Designing a minibinder for a DUF4143 domain-containing protein

Burying a greasy side chain away from water is usually favorable, while burying a charge is costly unless it finds a partner. The site on our target, a DUF4143 domain-containing protein from Mobiluncus mulieris, poses both problems at once, since its leucines, methionines and alanines lie among acidic residues and arginines.

The target sequence is: MLLRDALLGHRASNTGHDLENMVFLELLRREYQVSSAETPKGEIDFYAQRGEETRYIQVALSALEPDTLTRELRSFQALPTGSNCVLITMDRLLLDTGAIPQLNAAEFLAGAELPF

The starting binder, 82 residues long, is: SYRSLSPADRARVDSARRQLAEAVRREGADIDDVPALMERLRRSLEREGMDPRALALLRSILPPLARIYREYEEEERRRRAR

Predicted structure:
Amino acid sequence: MLLRDALLGHRASNTGHDLENMVFLELLRREYQVSSAETPKGEIDFYAQRGEETRYIQVALSALEPDTLTRELRSFQALPTGSNCVLITMDRLLLDTGAIPQLNAAEFLAGAELPF
Amino acid sequence: SYRSLSPADRARVDSARRQLAEAVRREGADIDDVPALMERLRRSLEREGMDPRALALLRSILPPLARIYREYEEEERRRRAR
């Protein structure tokens, strides 16, 4: 058993973490350099860089609950004006996220380009 | 890795990924067909000489995707029922 599998338990028990991992692997497949970002207002799941492109990416299973949406968007507020931010969720309907684009995770995994 | 694949094999991986992601995006009741779809894709791609590493990549994605979609649909059902 790989150490990572032992530390994380089996994948079926952590759906949100599995989604984050799939987004991470897809970013790597698109040749982004990927790290996490810490801000005074919270953690951002991914900071993705490729050439001159940069993106701050939050991933959630769903953001239909208002408190969840607020929490996911709050971490972006600590970023400099003009930062390219994206919210990726399994929700099929577009959320009202203001200036932050939302992208469906299945569409992203199928090849949809990141906004910006 | 994906980058080491020929352009033709990369296009086949991309197409297979889109088919898998679209199957996940469809209604959760049909997600159980994804293993059969993957097996059909595997056979077709092997006949065309596709790199086995690309097939291994698809196999590592499939079970977590199916579970994610089922759990999302179950959670949505619970929210609507509240």

All structures and outcomes here come from computer prediction, and none has been checked by experiment. Mutations are always in the binder, and each variant is made from, and compared with, the best design so far. At first that is the starting design, which the model cannot place on the target with confidence.

The first variant has asparagine in place of Pro64 and phenylalanine in place of Ile68, and the model finds it less likely to bind. Both positions are in the third helix. Neither version docks reliably, so no contacts explain the drop.

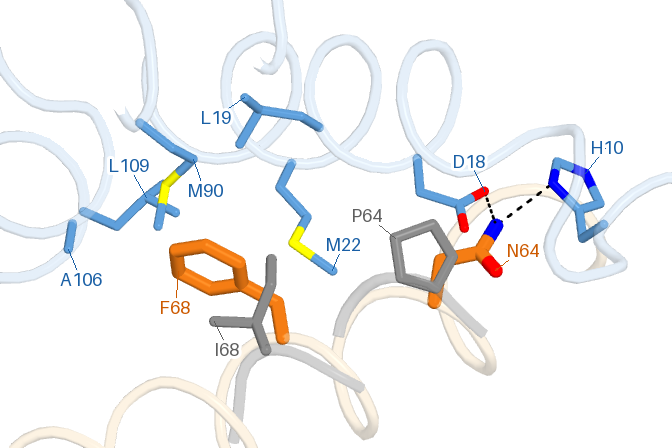
Asn64 and Phe68 near target Asp18, Leu19, Met22 and Met90, with old side chains gray, new ones orange and target residues blue. The close-ups each come from a single predicted structure, whose polar contacts are dashed; the text counts only contacts that most of the models share.

Tryptophan in place of Arg18, with isoleucine in place of Arg67, lowers the predicted chance of binding. The first and third helices each trade a positive charge for a hydrophobic group, and the binder's placement stays uncertain.

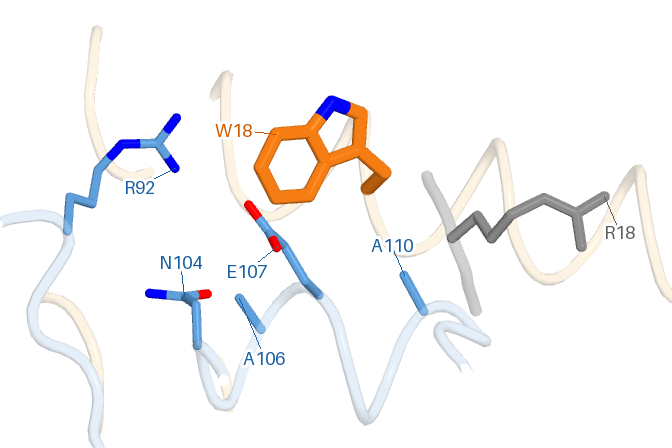
Tryptophan in place of Arg18, with target Arg92, Asn104 and Glu107.

With isoleucine in place of Leu65 and leucine in place of Tyr72, the design is less likely to bind, by the model. These third-helix mutations move a branch point and remove an aromatic ring, but there is no dependable complex in which to trace either effect.

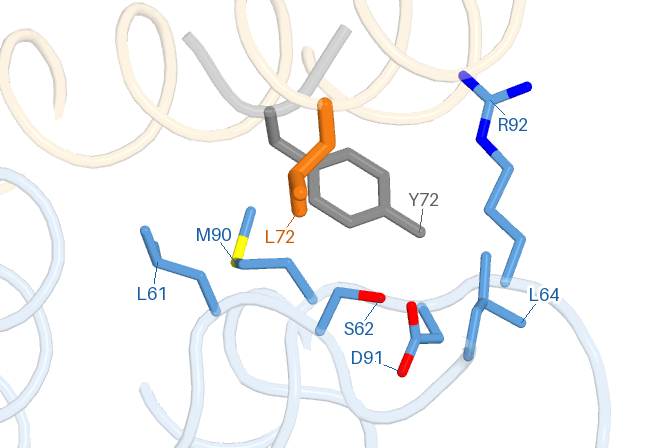
Leucine in place of Tyr72, with target Leu61, Met90 and Asp91.

Next come glutamate in place of Tyr2, tyrosine in place of Arg17 and phenylalanine in place of Leu65, and binding is predicted to be less likely. The changes span the opening loop and the first and third helices, and the docking remains unresolved.

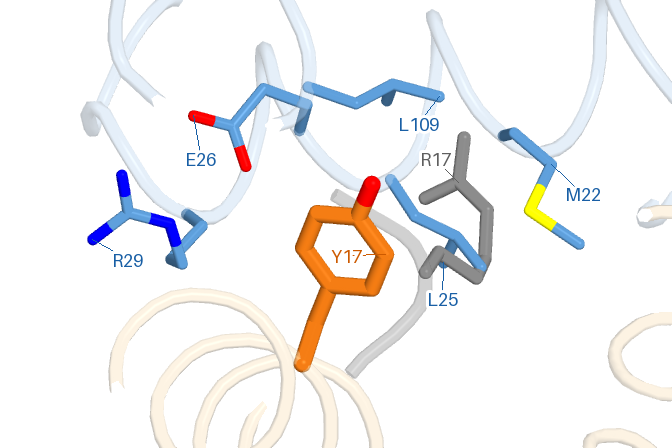
Tyrosine in place of Arg17, with target Met22, Glu26 and Arg29.

Tyrosine in place of Glu27, paired with phenylalanine in place of Tyr72, is less likely to bind in the model. A loop loses a charge and the third helix a hydroxyl, with no trustworthy contacts before or after.

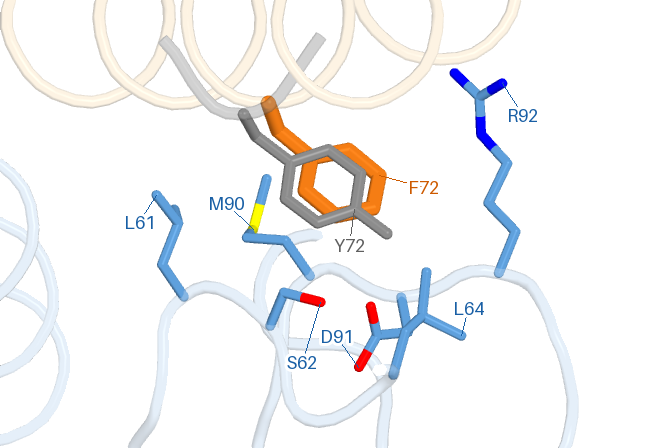
Phenylalanine in place of Tyr72, with target Leu61, Met90 and Asp91.

Arginine in place of Glu71 and glycine in place of Tyr72 make predicted binding less likely. Glycine tends to loosen a helix, which may contribute, though the model again settles on no placement. The starting design remains the best so far.

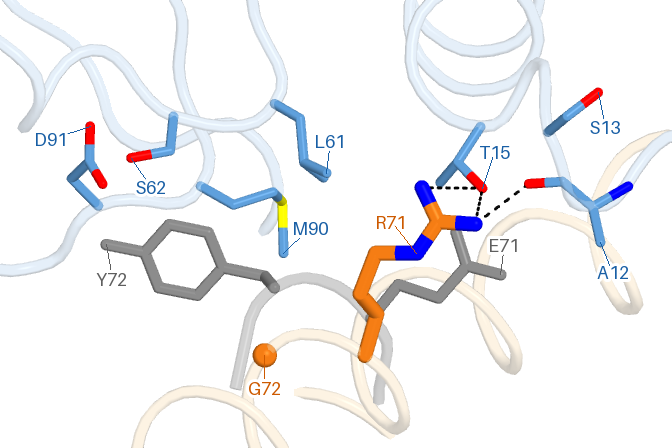
Arg71 and Gly72, with target Thr15, Leu61 and Asp91.

A variant with phenylalanine in place of Leu20, proline in place of Glu27 and methionine in place of Arg82 is far more likely to bind, by the model. The binder now docks in a definite way, yet Phe20 in the first helix and Met82 at the chain's end make no lasting target contact, and Pro27 only grazes target Arg92. Perhaps the proline stiffens its loop or the phenylalanine steadies the fold, but the contacts do not explain the gain. All three mutations carry forward.

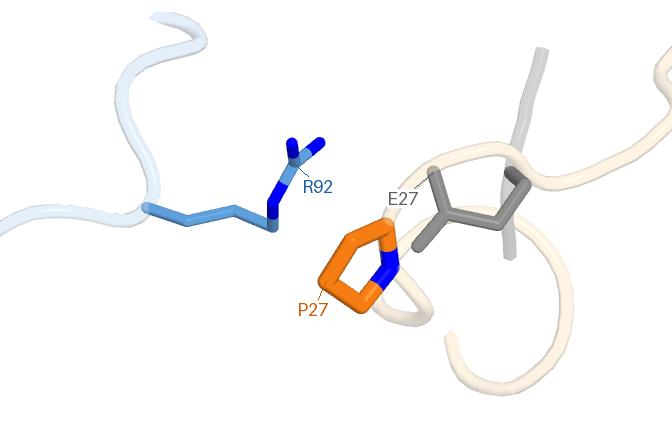
Proline in place of Glu27, with target Arg92.

Lysine in place of Arg17, with alanine in place of Glu76, leaves the predicted chance of binding about the same. From the first helix, Arg17 forms a salt bridge with target Glu26, hydrogen-bonds to the backbone of target Leu109 and rests against target Ala110. Lysine keeps only the Ala110 contact. Meanwhile, alanine in the third helix removes a negative charge lying close to target Asp91. A loss and a relief may cancel, or both may be minor. Neither mutation is kept.

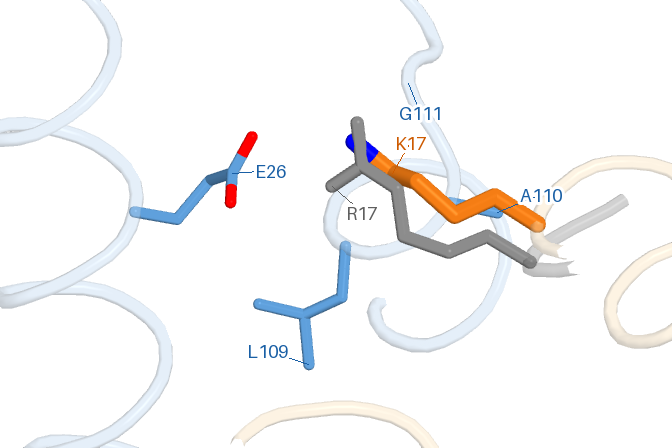
Lysine in place of Arg17, with target Glu26, Leu109 and Ala110.

Given methionine in place of Leu65 and leucine in place of Ile68, the model rates binding far less likely. Leu65 had nestled against target Met90, Ala106 and Leu109, and Ile68 against target Thr15, Asp18, Leu19 and Met90. Now the reliable docking is gone. Both replacements are hydrophobic and similar in size to the originals, which suggests that this patch is sensitive to shape.

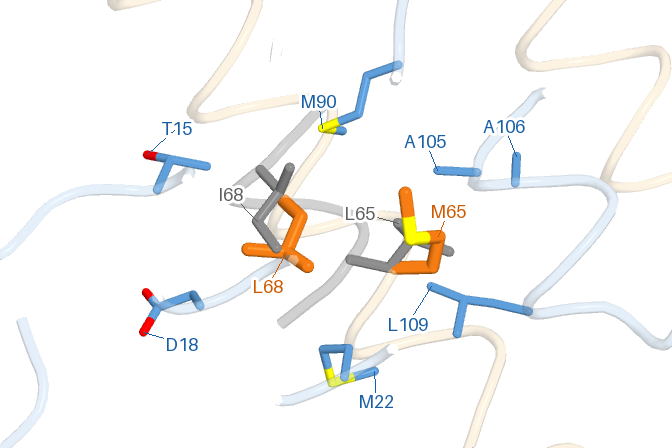
Met65 and Leu68, with target Thr15, Met22, Met90 and Leu109.

Phenylalanine in place of both Ile68 and Tyr72 is far less likely to bind, by the model. Tyr72 had lain against target Leu61, Ser62, Met90 and Asp91, hydrogen-bonding to Asp91. Phenylalanine lacks the hydroxyl, and a ring at 68 may crowd the space that isoleucine filled. Either could account for the binder losing its defined position.

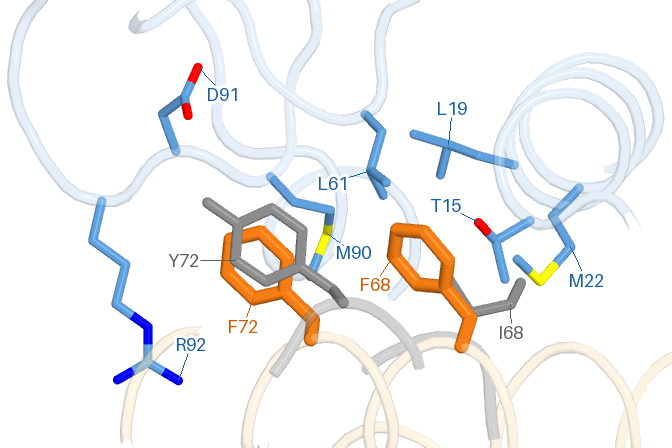
Phe68 and Phe72, with target Leu19, Leu61, Met90 and Asp91.

Glycine in place of Arg17 and leucine in place of Tyr72 sharply reduce the predicted likelihood of binding. Glycine cannot pair with target Glu26 and may weaken the first helix, while leucine offers target Asp91 no hydrogen-bonding group. The model can no longer place the binder, and the two effects cannot be separated.

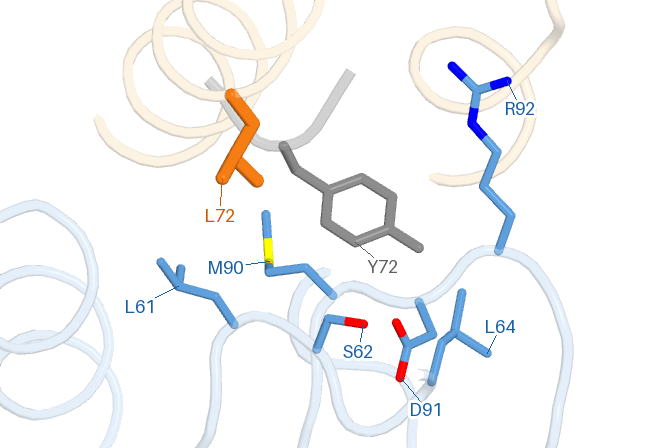
Leucine in place of Tyr72, with target Leu61, Ser62, Met90 and Asp91.

Tyrosine in place of Met38, together with phenylalanine in place of Tyr69, makes the design far more likely to bind in the model. Position 38, in the second helix, has no steady hold on the target either way. The ring at 69 touches target Met90 before and after, and shedding its hydroxyl may suit that greasy neighbor. Elsewhere, binder Ala21 gains contact with target Ala106, and binder Arg25 with target Asn104, hinting that the first helix sits more snugly. Neither mutation can be credited alone, and the pair joins the best design so far.

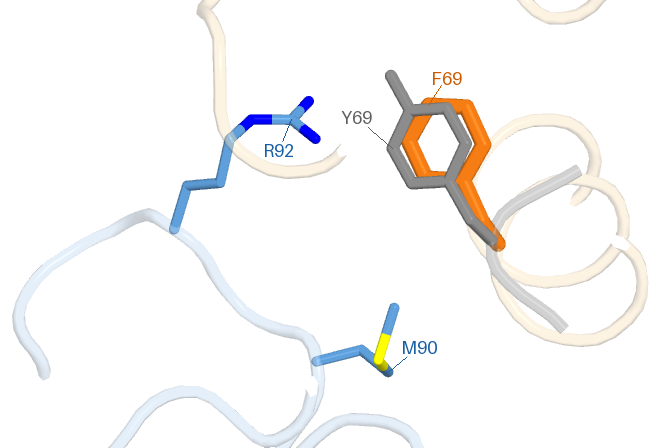
Phenylalanine in place of Tyr69, with target Met90 and Arg92.

With asparagine in place of Arg3 and arginine in place of Glu73, the model judges binding less likely. In the opening loop, Arg3's salt bridge to target Glu31 gives way to a hydrogen bond. In the third helix, Glu73's salt bridge to target Arg92 disappears, as expected when an acid becomes a base. Binder Glu76 pairs with Arg92 instead, easing its clash with target Asp91, but binder Val24 loses its backbone hydrogen bond to Arg92. The new pairing apparently falls short of covering the losses, and the variant is dropped.

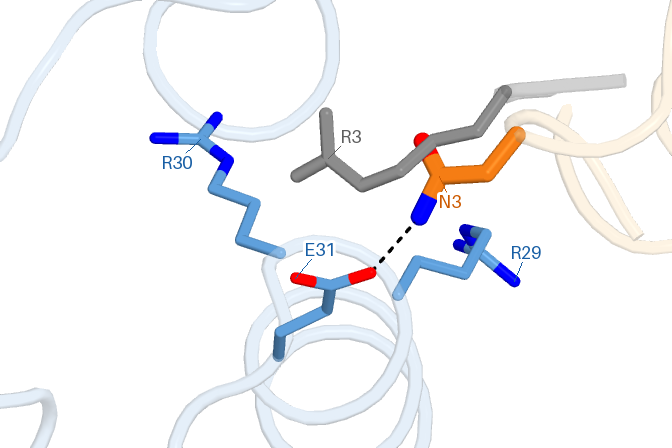
Asparagine in place of Arg3, with target Arg29, Arg30 and Glu31.

Glutamate in place of Pro35 and serine in place of Asp51 yield a design more likely to bind, by the model. Neither position, one in the second helix and one in a loop, keeps contact with the target before or after. The benefit may come through the binder's own fold, since the interface offers no explanation. Both mutations are carried forward.

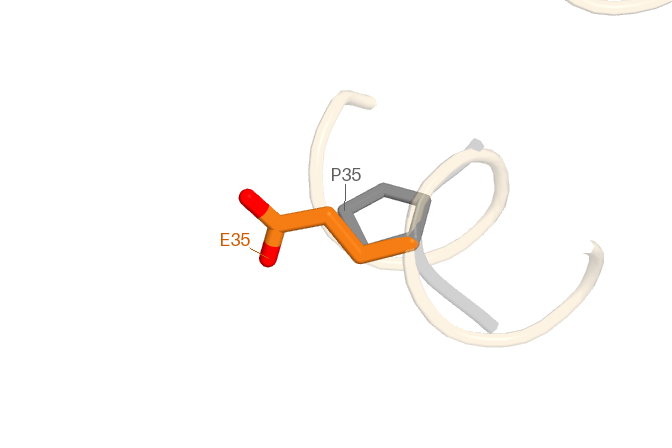
Glutamate in place of Pro35, with no target residue near enough to draw.

Tyrosine in place of Arg25 and valine in place of Tyr72 leave predicted binding far less likely. Arg25, in the first helix, had made a salt bridge with target Glu107, contact with target Asn104 and a backbone hydrogen bond to target Arg92. Tyrosine cannot supply the charge, and valine is too short and nonpolar to reproduce Tyr72's grip around target Asp91. Either loss could be why the docking becomes uncertain.

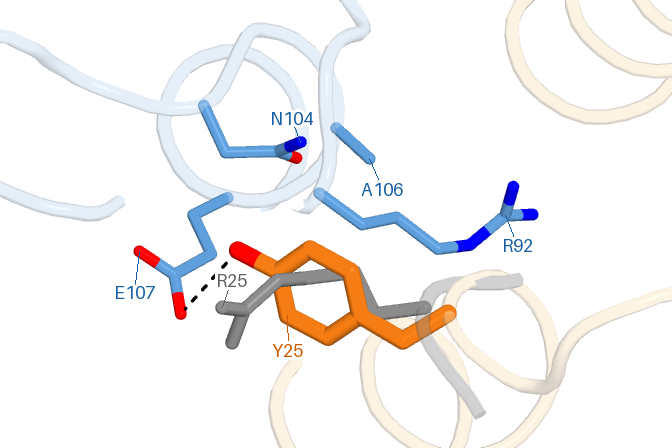
Tyrosine in place of Arg25, with target Arg92, Asn104 and Glu107.

A variant with tyrosine in place of Leu57, threonine in place of Ile61 and phenylalanine in place of Arg79 is far less likely to bind, by the model. All three lie in the third helix. Leu57 and Ile61 had both leaned on target Arg29. Tyrosine still does, but the smaller, more polar threonine hardly reaches it. Phe79 loses Arg79's faint touch on target Glu65. Binder Leu65 gains contact with target Leu109, evidently without making up the difference.

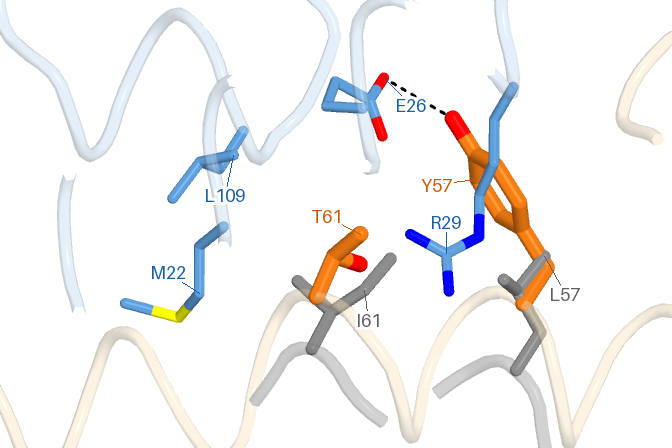
Tyr57 and Thr61, with target Met22, Glu26 and Arg29.

Tyrosine in place of Leu57 and threonine in place of Ile61, with Arg79 left alone, are far less likely to bind in the model. This pair is therefore enough to cause a large drop. Tyr57 now just brushes target Arg29, Thr61 just brushes target Met22, and binder Arg25 loses target Asn104, although binder Leu65 and Glu76 pick up target Leu109 and Leu64, respectively. The original aliphatic side chains probably fit better along the hydrocarbon stem of target Arg29.

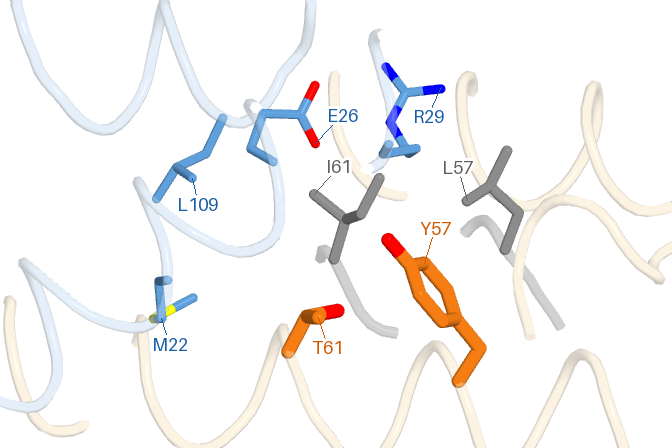
Tyrosine and threonine in place of Leu57 and Ile61, with target Met22 and Arg29.

The best design overall carries Phe20, Pro27, Glu35, Tyr38, Ser51, Phe69 and Met82. By the model, it is far more likely to bind than the start, and its interface is predicted with confidence. Its sequence is: SYRSLSPADRARVDSARRQFAEAVRRPGADIDDVEALYERLRRSLEREGMSPRALALLRSILPPLARIFREYEEEERRRRAM

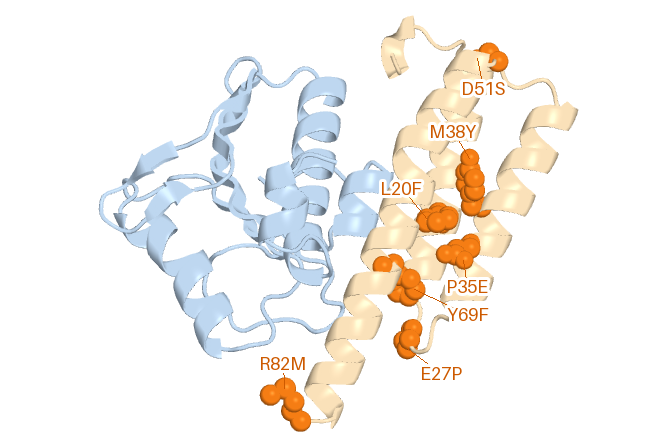
The final complex, with the target pale blue, the binder pale orange and side chains that differ from the start as orange spheres.

For this target, the predictions favor a closely fitted hydrophobic face on the binder's third helix. Leu65, Ile68 and Phe69 gather around target Met90, Pro64 and Ile68 cover target Met22, and Leu57 and Ile61 lie against target Arg29. At 72 they favor tyrosine, which offers both a ring and a hydrogen bond to target Asp91. On the first helix, Ala21 and Val24 meet target Ala106.

Around that face, the favored design has complementary charges: binder Arg3, Arg17, Arg25 and Arg67 pair with target Glu31, Glu26, Glu107 and Asp18, respectively, and binder Glu73 with target Arg92. Binder Glu76 beside target Asp91 remains a like-charge pairing, with no demonstrated gain from removing it.

The predictions argue against reshaping positions 65 and 68, replacing Tyr72, combining tyrosine at 57 with threonine at 61, or giving up the charges at 3, 25 and 73, though these mutations were only tested in combination. They also favor attention to the rest of the binder, since most of the retained mutations make little or no contact with the target.